# Designing a minibinder for a helix-turn-helix regulator

How can a small protein grip a surface where positively charged side chains surround exposed nonpolar ones? That is the problem posed by this helix-turn-helix transcriptional regulator from Hyphomicrobiaceae.

Target: MTVDTESRLSPRELQCLGLLALGHSNDGIAKEIGIRPPTVAMHLANARAKLKAVTREHAVAIAVSRGLIRV

Starting 91-residue binder: SEREEYKELFLALVKLVKEHGPDFFEVLEEEVPPDQEEQFEAFKEYLKDAAENPDDLEAFLDEDALDSIAFFFKRLPGVAKRALELIKALQ

Here is the predicted structure of the unmutated complex.
């Protein structure tokens, strides 16, 4: 059973996903947060996986609908 | 602990990238389920970035990074197992 760990977005994952929802690129997110772009990509990939989303756009929609982020 | 084991595995993979380049990723790719290729690609770039920026490696591995690395290996356990086998074989 793998449910518990996969359902929880970290603070960084939420931060990256929120900026993605506002239209920032990975590079833009990296600049805003002060981390490197591959680190952003890792956080977004993990967020998408945890939300069981098919696309990044789907991940944003799920996160907004669940109240995890605001647009 | 499990987090410490995943940290050590990640650090060993960073060393392999530095010493041998990325060719060993082909071996790891065999263990990636088709629906997890994006996550593996993100991990590969993350690992390569760590290998290219060794001066900051300990600061790079803060709590958020360790959580992300642990999540990756837990989600792709075939990759974690294969990586460990590869590291043992190359020692």
């Amino acid at each position: 059973m793998t449910v518990d760990t996969e359902s929880r977005l970290s603070p960084r994952e939420l931060q990256c996903l929120g900026l993605l929802a506002l239209g920032h690129s990975n590079d833009g997110i990296a600049k805003e947060i002060g981390i490197r772009p591959p680190t952003v990509a890792m956080h977004l990939a993990n967020a998408r996986a945890k939300l069981k989303a098919v696309t990044r756009e789907h991940a944003v929609a799920i996160a907004v609908s669940r109240g995890l982020i605001r647009v | 602990s499990e987090r410490e084991e995943y940290k050590e595995l990640f650090l060993a993979l960073v060393k392999l990238v530095k010493e041998h380049g990325p060719d060993f990723f082909e071996v790891l790719e065999e263990e990636v389920p088709p629906d997890q290729e994006e996550q593996f690609e993100a991990f590969k770039e993350y690992l390569k970035d760590a290998a290219e920026n060794p001066d900051d490696l300990e600061a790079f591995l803060d709590e958020d990074a360790l959580d992300s690395i642990a999540f990756f290996f837990k989600r792709l356990p075939g990759v974690a197992k294969r990586a460990l086998e590869l590291i043992k074989a190359l020692q």

All structures and binding effects here are computed, and would need testing at the bench.

Binder helices 3 and 4 face the target. The binder's E38, D49 and D64 form salt bridges with target R48, R36 and R12, respectively, while its aromatic rings cover target M42 and A49. Every change is made to the binder and compared with the reference, the best design so far.

## Variant 1

Q: Is E8Q/A65N predicted to favour binding or disfavour it?

A: Favour it, so this becomes the reference. In helix 4, N65 brushes target T39 and H43, where alanine made no lasting contact. Position 8, in helix 1, stays off the interface. The new amide is the likelier contributor, but neither change is tested alone.

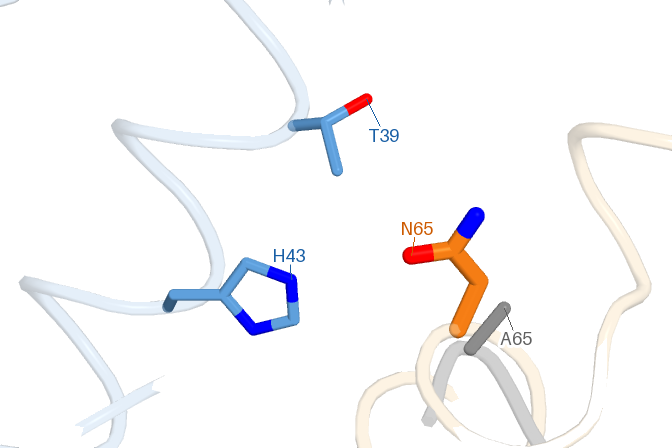
A65N near target T39 and H43, with the old side chain gray, the new one orange and target residues blue. Throughout, dashed lines are the polar contacts of just the one model drawn; the description keeps to bonds found in a majority of the models.

## Variant 2

Q: My colleague expects I69V/F71L to bind more poorly than the reference. Do you agree?

A: Yes, it is predicted to be far worse. In helix 4, F71 lies against target N46, A49 and K50; leucine loses A49 and picks up E6. Position 69 grazes target M42 either way. Losing the broad ring may be the main cost.

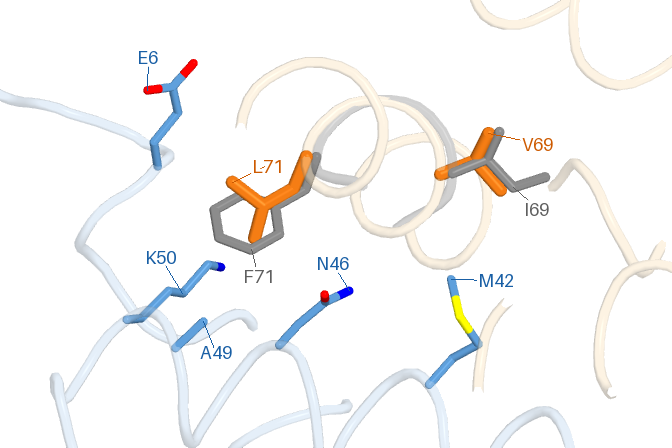
F71L and I69V with target E6, M42, N46, A49 and K50.

## Variant 3

Q: Can you tell me whether predicted binding gets worse or better with E45R/Y46K/S68K/I69L?

A: Much worse, most likely, and no reliable complex emerges. In the reference, Y46 covers target T39 and M42, and S68 hydrogen-bonds to target H43. Long cationic side chains plausibly crowd this positively charged site.

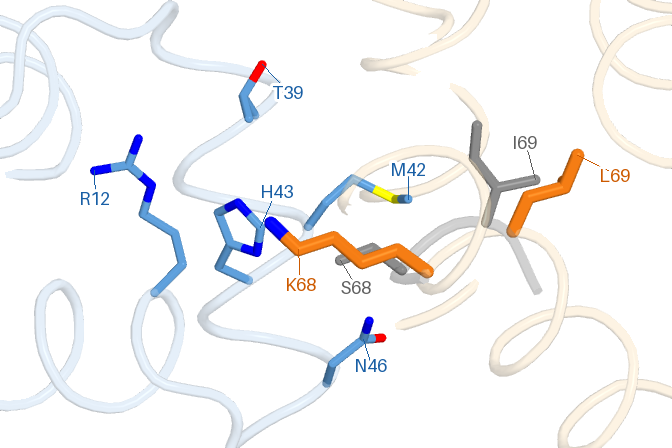
S68K and I69L laid onto the earlier pose, with target R12, T39, M42, H43 and N46.

## Variant 4

Q: Is modelled binding worse or better with D49E?

A: Worse. This helix 3 acid still meets target R36 and P38 and keeps its salt bridge, while binder D56 gains one with R36. The contacts do not explain the loss, though glutamate's extra flexibility could carry a cost.

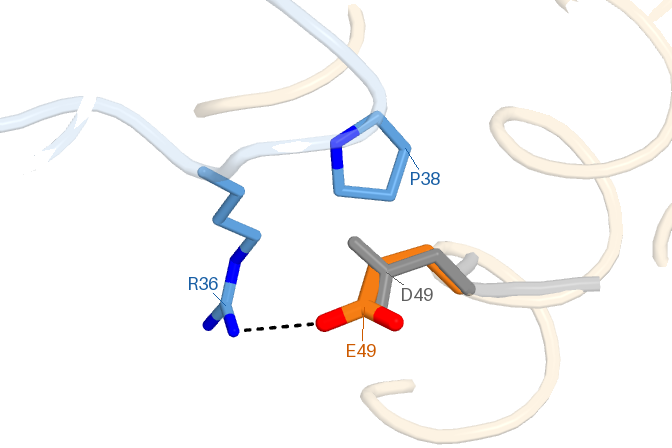
D49E with target R36 and P38.

## Variant 5

Q: Would Y46K/N65G be a predicted gain or loss?

A: A large loss, with no dependable binding geometry. A charge replaces the ring over target M42, and the amide near target H43 disappears. Glycine may also loosen helix 4, so the blame cannot be divided.

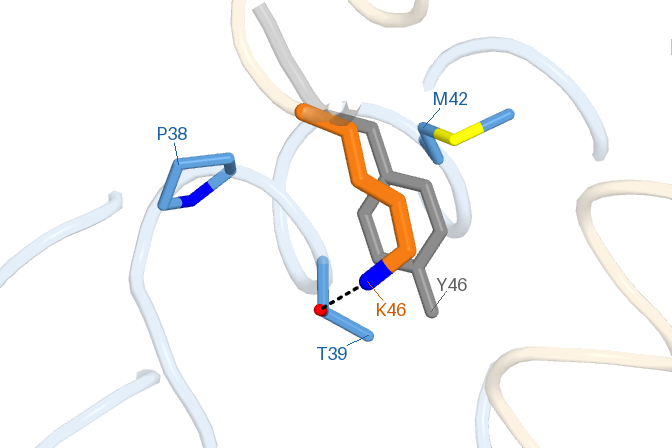
Y46K with target P38, T39 and M42.

## Variant 6

Q: Is R75I expected to increase affinity?

A: No; little change is expected. R75, in helix 4, rests on target A49, which isoleucine only skims. That contact seems to add little.

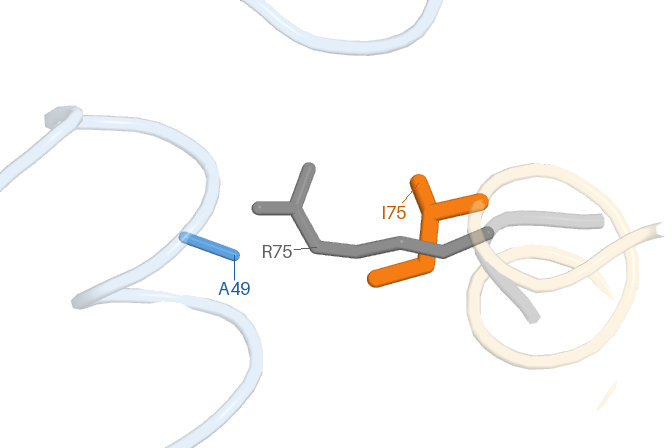
R75I with target A49.

## Variant 7

Q: Does the prediction say Y46F favours binding or disfavours it?

A: Favours it, and the change is kept. The helix 3 ring still covers target T39 and M42, probably suiting that largely nonpolar patch better without a hydroxyl. Elsewhere, binder N53 and D56 engage target R36 and binder F72 reaches M42, while contacts with target A41 and A45 lapse.

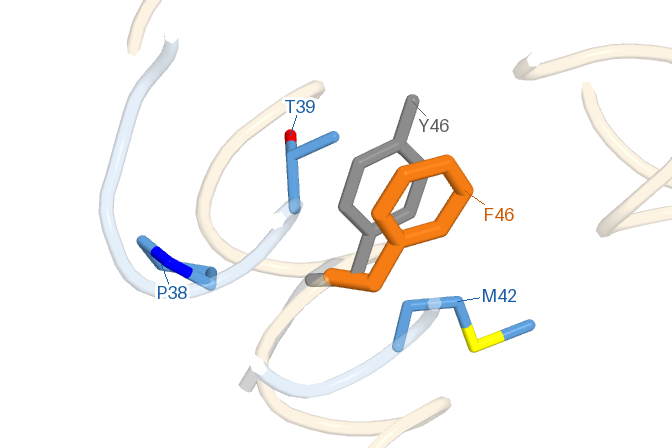
Y46F with target P38, T39 and M42.

## Variant 8

Q: Is my colleague right to expect weaker binding from R75P?

A: Yes, the prediction agrees. Contact with target A49 goes, as does binder D56's salt bridge to target R36. Since isoleucine is tolerated here, proline may be distorting helix 4.

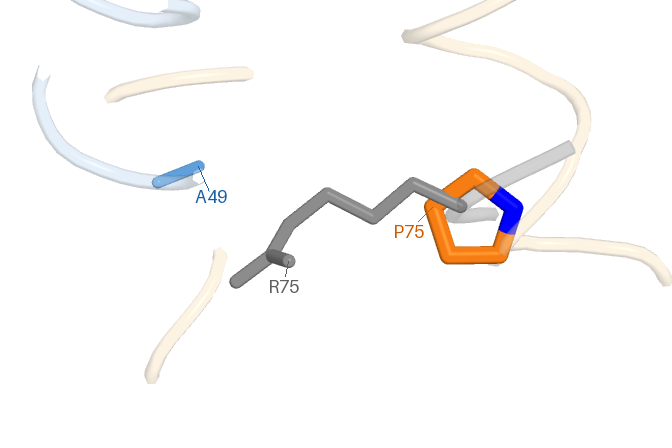
R75P with target A49.

## Variant 9

Q: Does computed binding get worse or better with N53I/D64Y/F71I/R75L?

A: Far worse, most likely; the binder has no trustworthy placement. The changes remove the acid paired with target R12 and the ring over target N46, A49 and K50, and alter contacts with target R36 and A49. No single culprit can be identified.

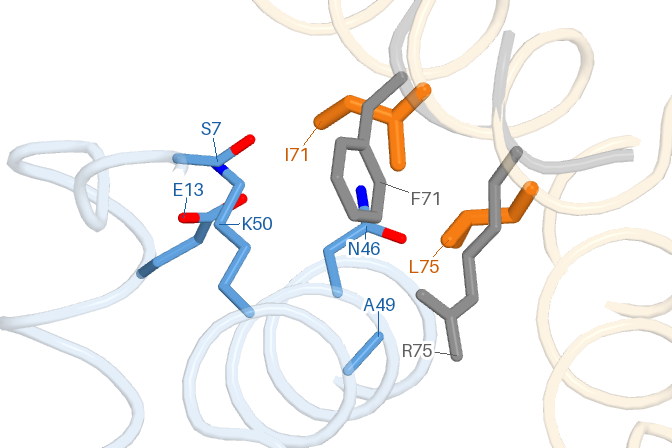
F71I and R75L laid onto the earlier pose, with target S7, E13, N46, A49 and K50.

## Variant 10

Q: Is predicted binding worse or better with E38D/E45A/N53H/S68G?

A: Better, and all four changes enter the reference. D38 keeps the salt bridge to target R48, A45 still grazes target P38, and H53, in a loop, still leans on target R36. G68 trades serine's hydrogen bond to target H43 for a backbone one to target N46, and binder N65 now bonds to H43.

Binder F43 and F72 leave target M42, and binder D56 leaves R36. Glycine may let helix 4 sit closer, but the credit belongs to the set.

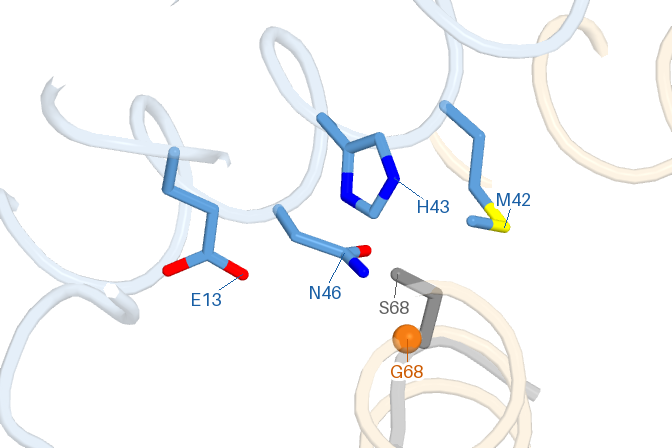
S68G with target E13, M42, H43 and N46.

## Variant 11

Q: Would D35E be a gain or a loss for modelled binding?

A: Neither one. This loop position keeps its charge and has no lasting contact with the target in either form.

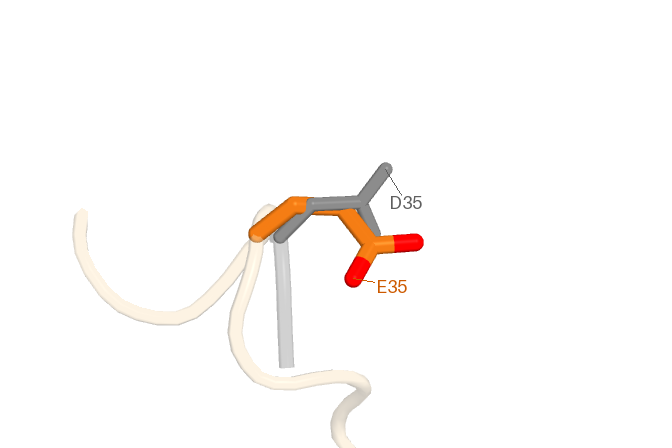
D35E, with no target residue close enough to draw.

## Variant 12

Q: Is F46A/N65E expected to raise affinity?

A: No; a large decrease is expected. A46 touches target P38 but abandons T39 and M42. E65 keeps the hydrogen bond to target H43, meets T39 and pairs with R12. Binder D62 also pairs with R12, and binder I69 reaches M42. These additions apparently cannot replace the ring.

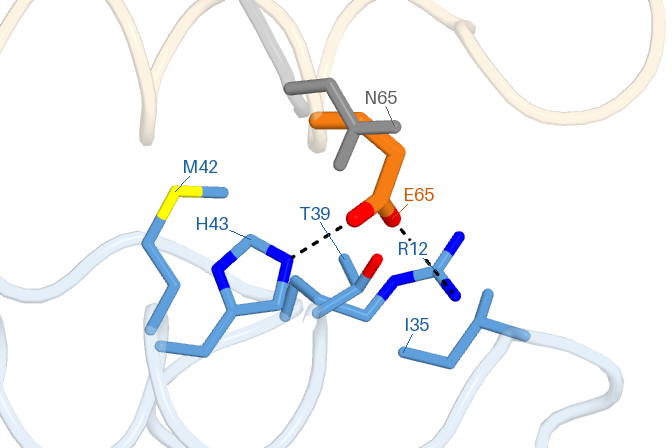
N65E with target R12, I35, T39, M42 and H43.

## Variant 13

Q: Does D64T favour or disfavour predicted binding?

A: Disfavours it. Threonine, in helix 4, still touches target R12 but cannot form the salt bridge. This lone change suggests that the charge matters.

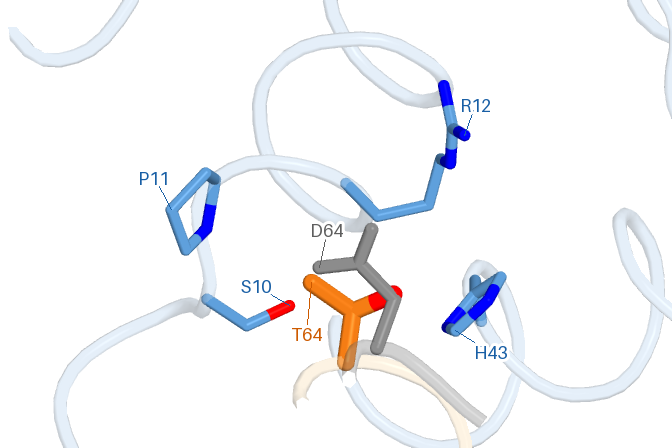
D64T with target S10, P11, R12 and H43.

## Variant 14

Q: My colleague suspects D49T/D64I/K74M/P77A binds more poorly. What is your opinion?

A: The prediction agrees, by a wide margin, and gives no credible bound arrangement. The acids facing target R36 and R12 both disappear. Binder K74 and P77 have no steady contacts to lose, so the missing charges are the likelier cause.

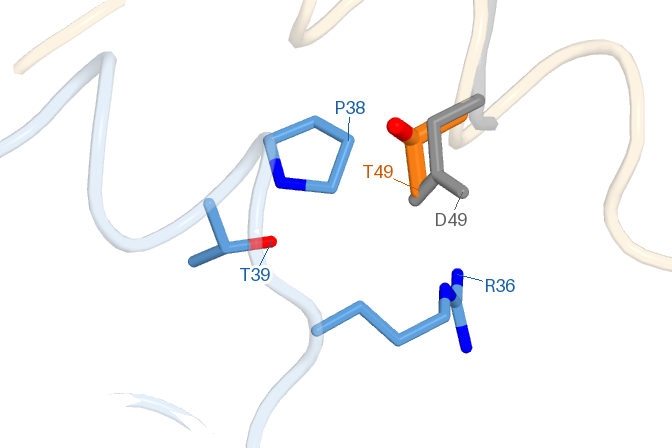
D49T laid onto the earlier pose, with target R36, P38 and T39.

## Variant 15

Q: Can you say whether Y6F/D67N makes predicted binding worse or better?

A: Most likely neither. Position 6 in helix 1 and position 67 in helix 4 engage no target residue steadily, before or after. Unlike D64, this acid has no partner to lose.

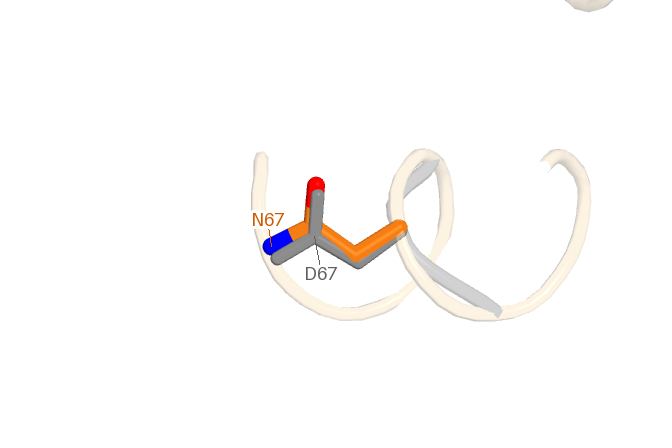
D67N, with no target residue close enough to draw.

## Variant 16

Q: Is computed binding worse or better with R75N?

A: Neither; it is about the same. Asparagine only brushes target A49. Charged, polar and nonpolar side chains all seem acceptable here.

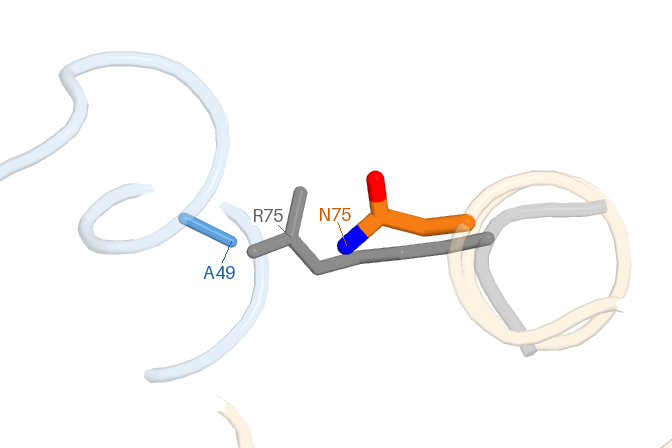
R75N with target A49.

## Variant 17

Q: Would Q91L be a predicted gain or loss?

A: Neither one. The binder's terminal residue stays off the interface, so leucine has no target surface to cover.

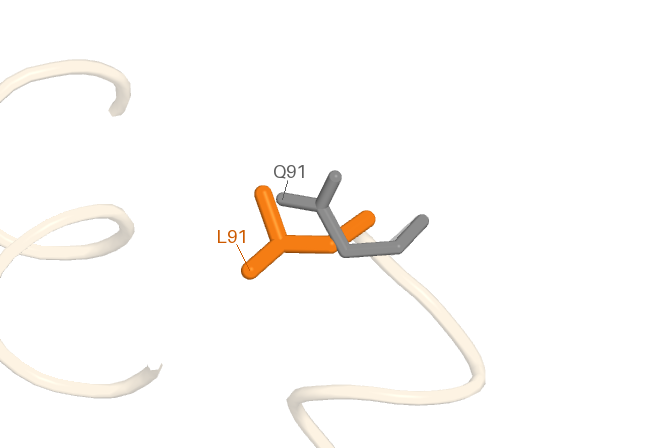
Q91L, with no target residue close enough to draw.

## Variant 18

Q: Is D38L/F60Y/N65F/F71H expected to increase affinity?

A: No; a steep drop is expected, with no convincing complex. The partners for target R48 and H43 become nonpolar, while the rings against target R36 and A49 become more polar. Any of these could contribute.

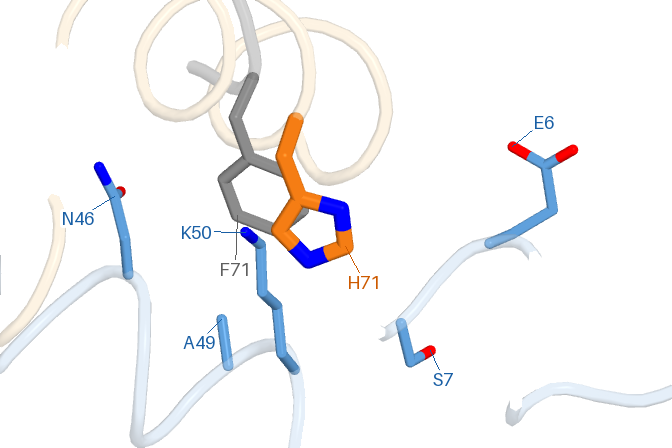
F71H with target E6, S7, N46, A49 and K50.

## What this target wants

The best design is variant 10, carrying E8Q/E38D/E45A/Y46F/N53H/A65N/S68G. Its interface is modelled with confidence, and it is predicted to bind far better than the starting binder.

Final binder: SEREEYKQLFLALVKLVKEHGPDFFEVLEEEVPPDQEDQFEAFKAFLKDAAEHPDDLEAFLDEDNLDGIAFFFKRLPGVAKRALELIKALQ

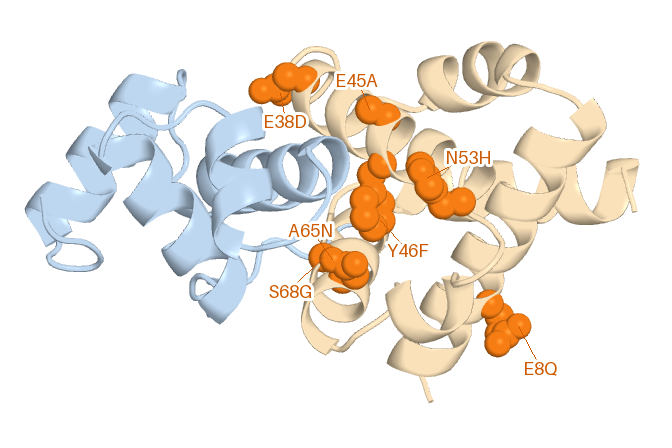
The final complex, with the target pale blue, the binder pale orange and side chains that differ from the start as orange spheres.

The predictions favour acids at binder positions 38, 49 and 64, facing target R48, R36 and R12. Aspartate beats glutamate at 49 and threonine at 64. They also favour phenylalanine at 46, over target T39 and M42, and at 71, over target N46, A49 and K50, although 71 is never changed alone.

The best design supports these anchors with hydrogen bonds: Q39 and the G68 backbone to target N46, and N65 to target H43. Its H53 and F60 rest against target R36.

Position 75 tolerates variety, and the conservative or terminal changes at 6, 35, 67 and 91 matter little. The predictions argue against proline at 75, against removing the paired acids or either phenylalanine anchor, and against sets of changes that put lysine in the centre of the interface.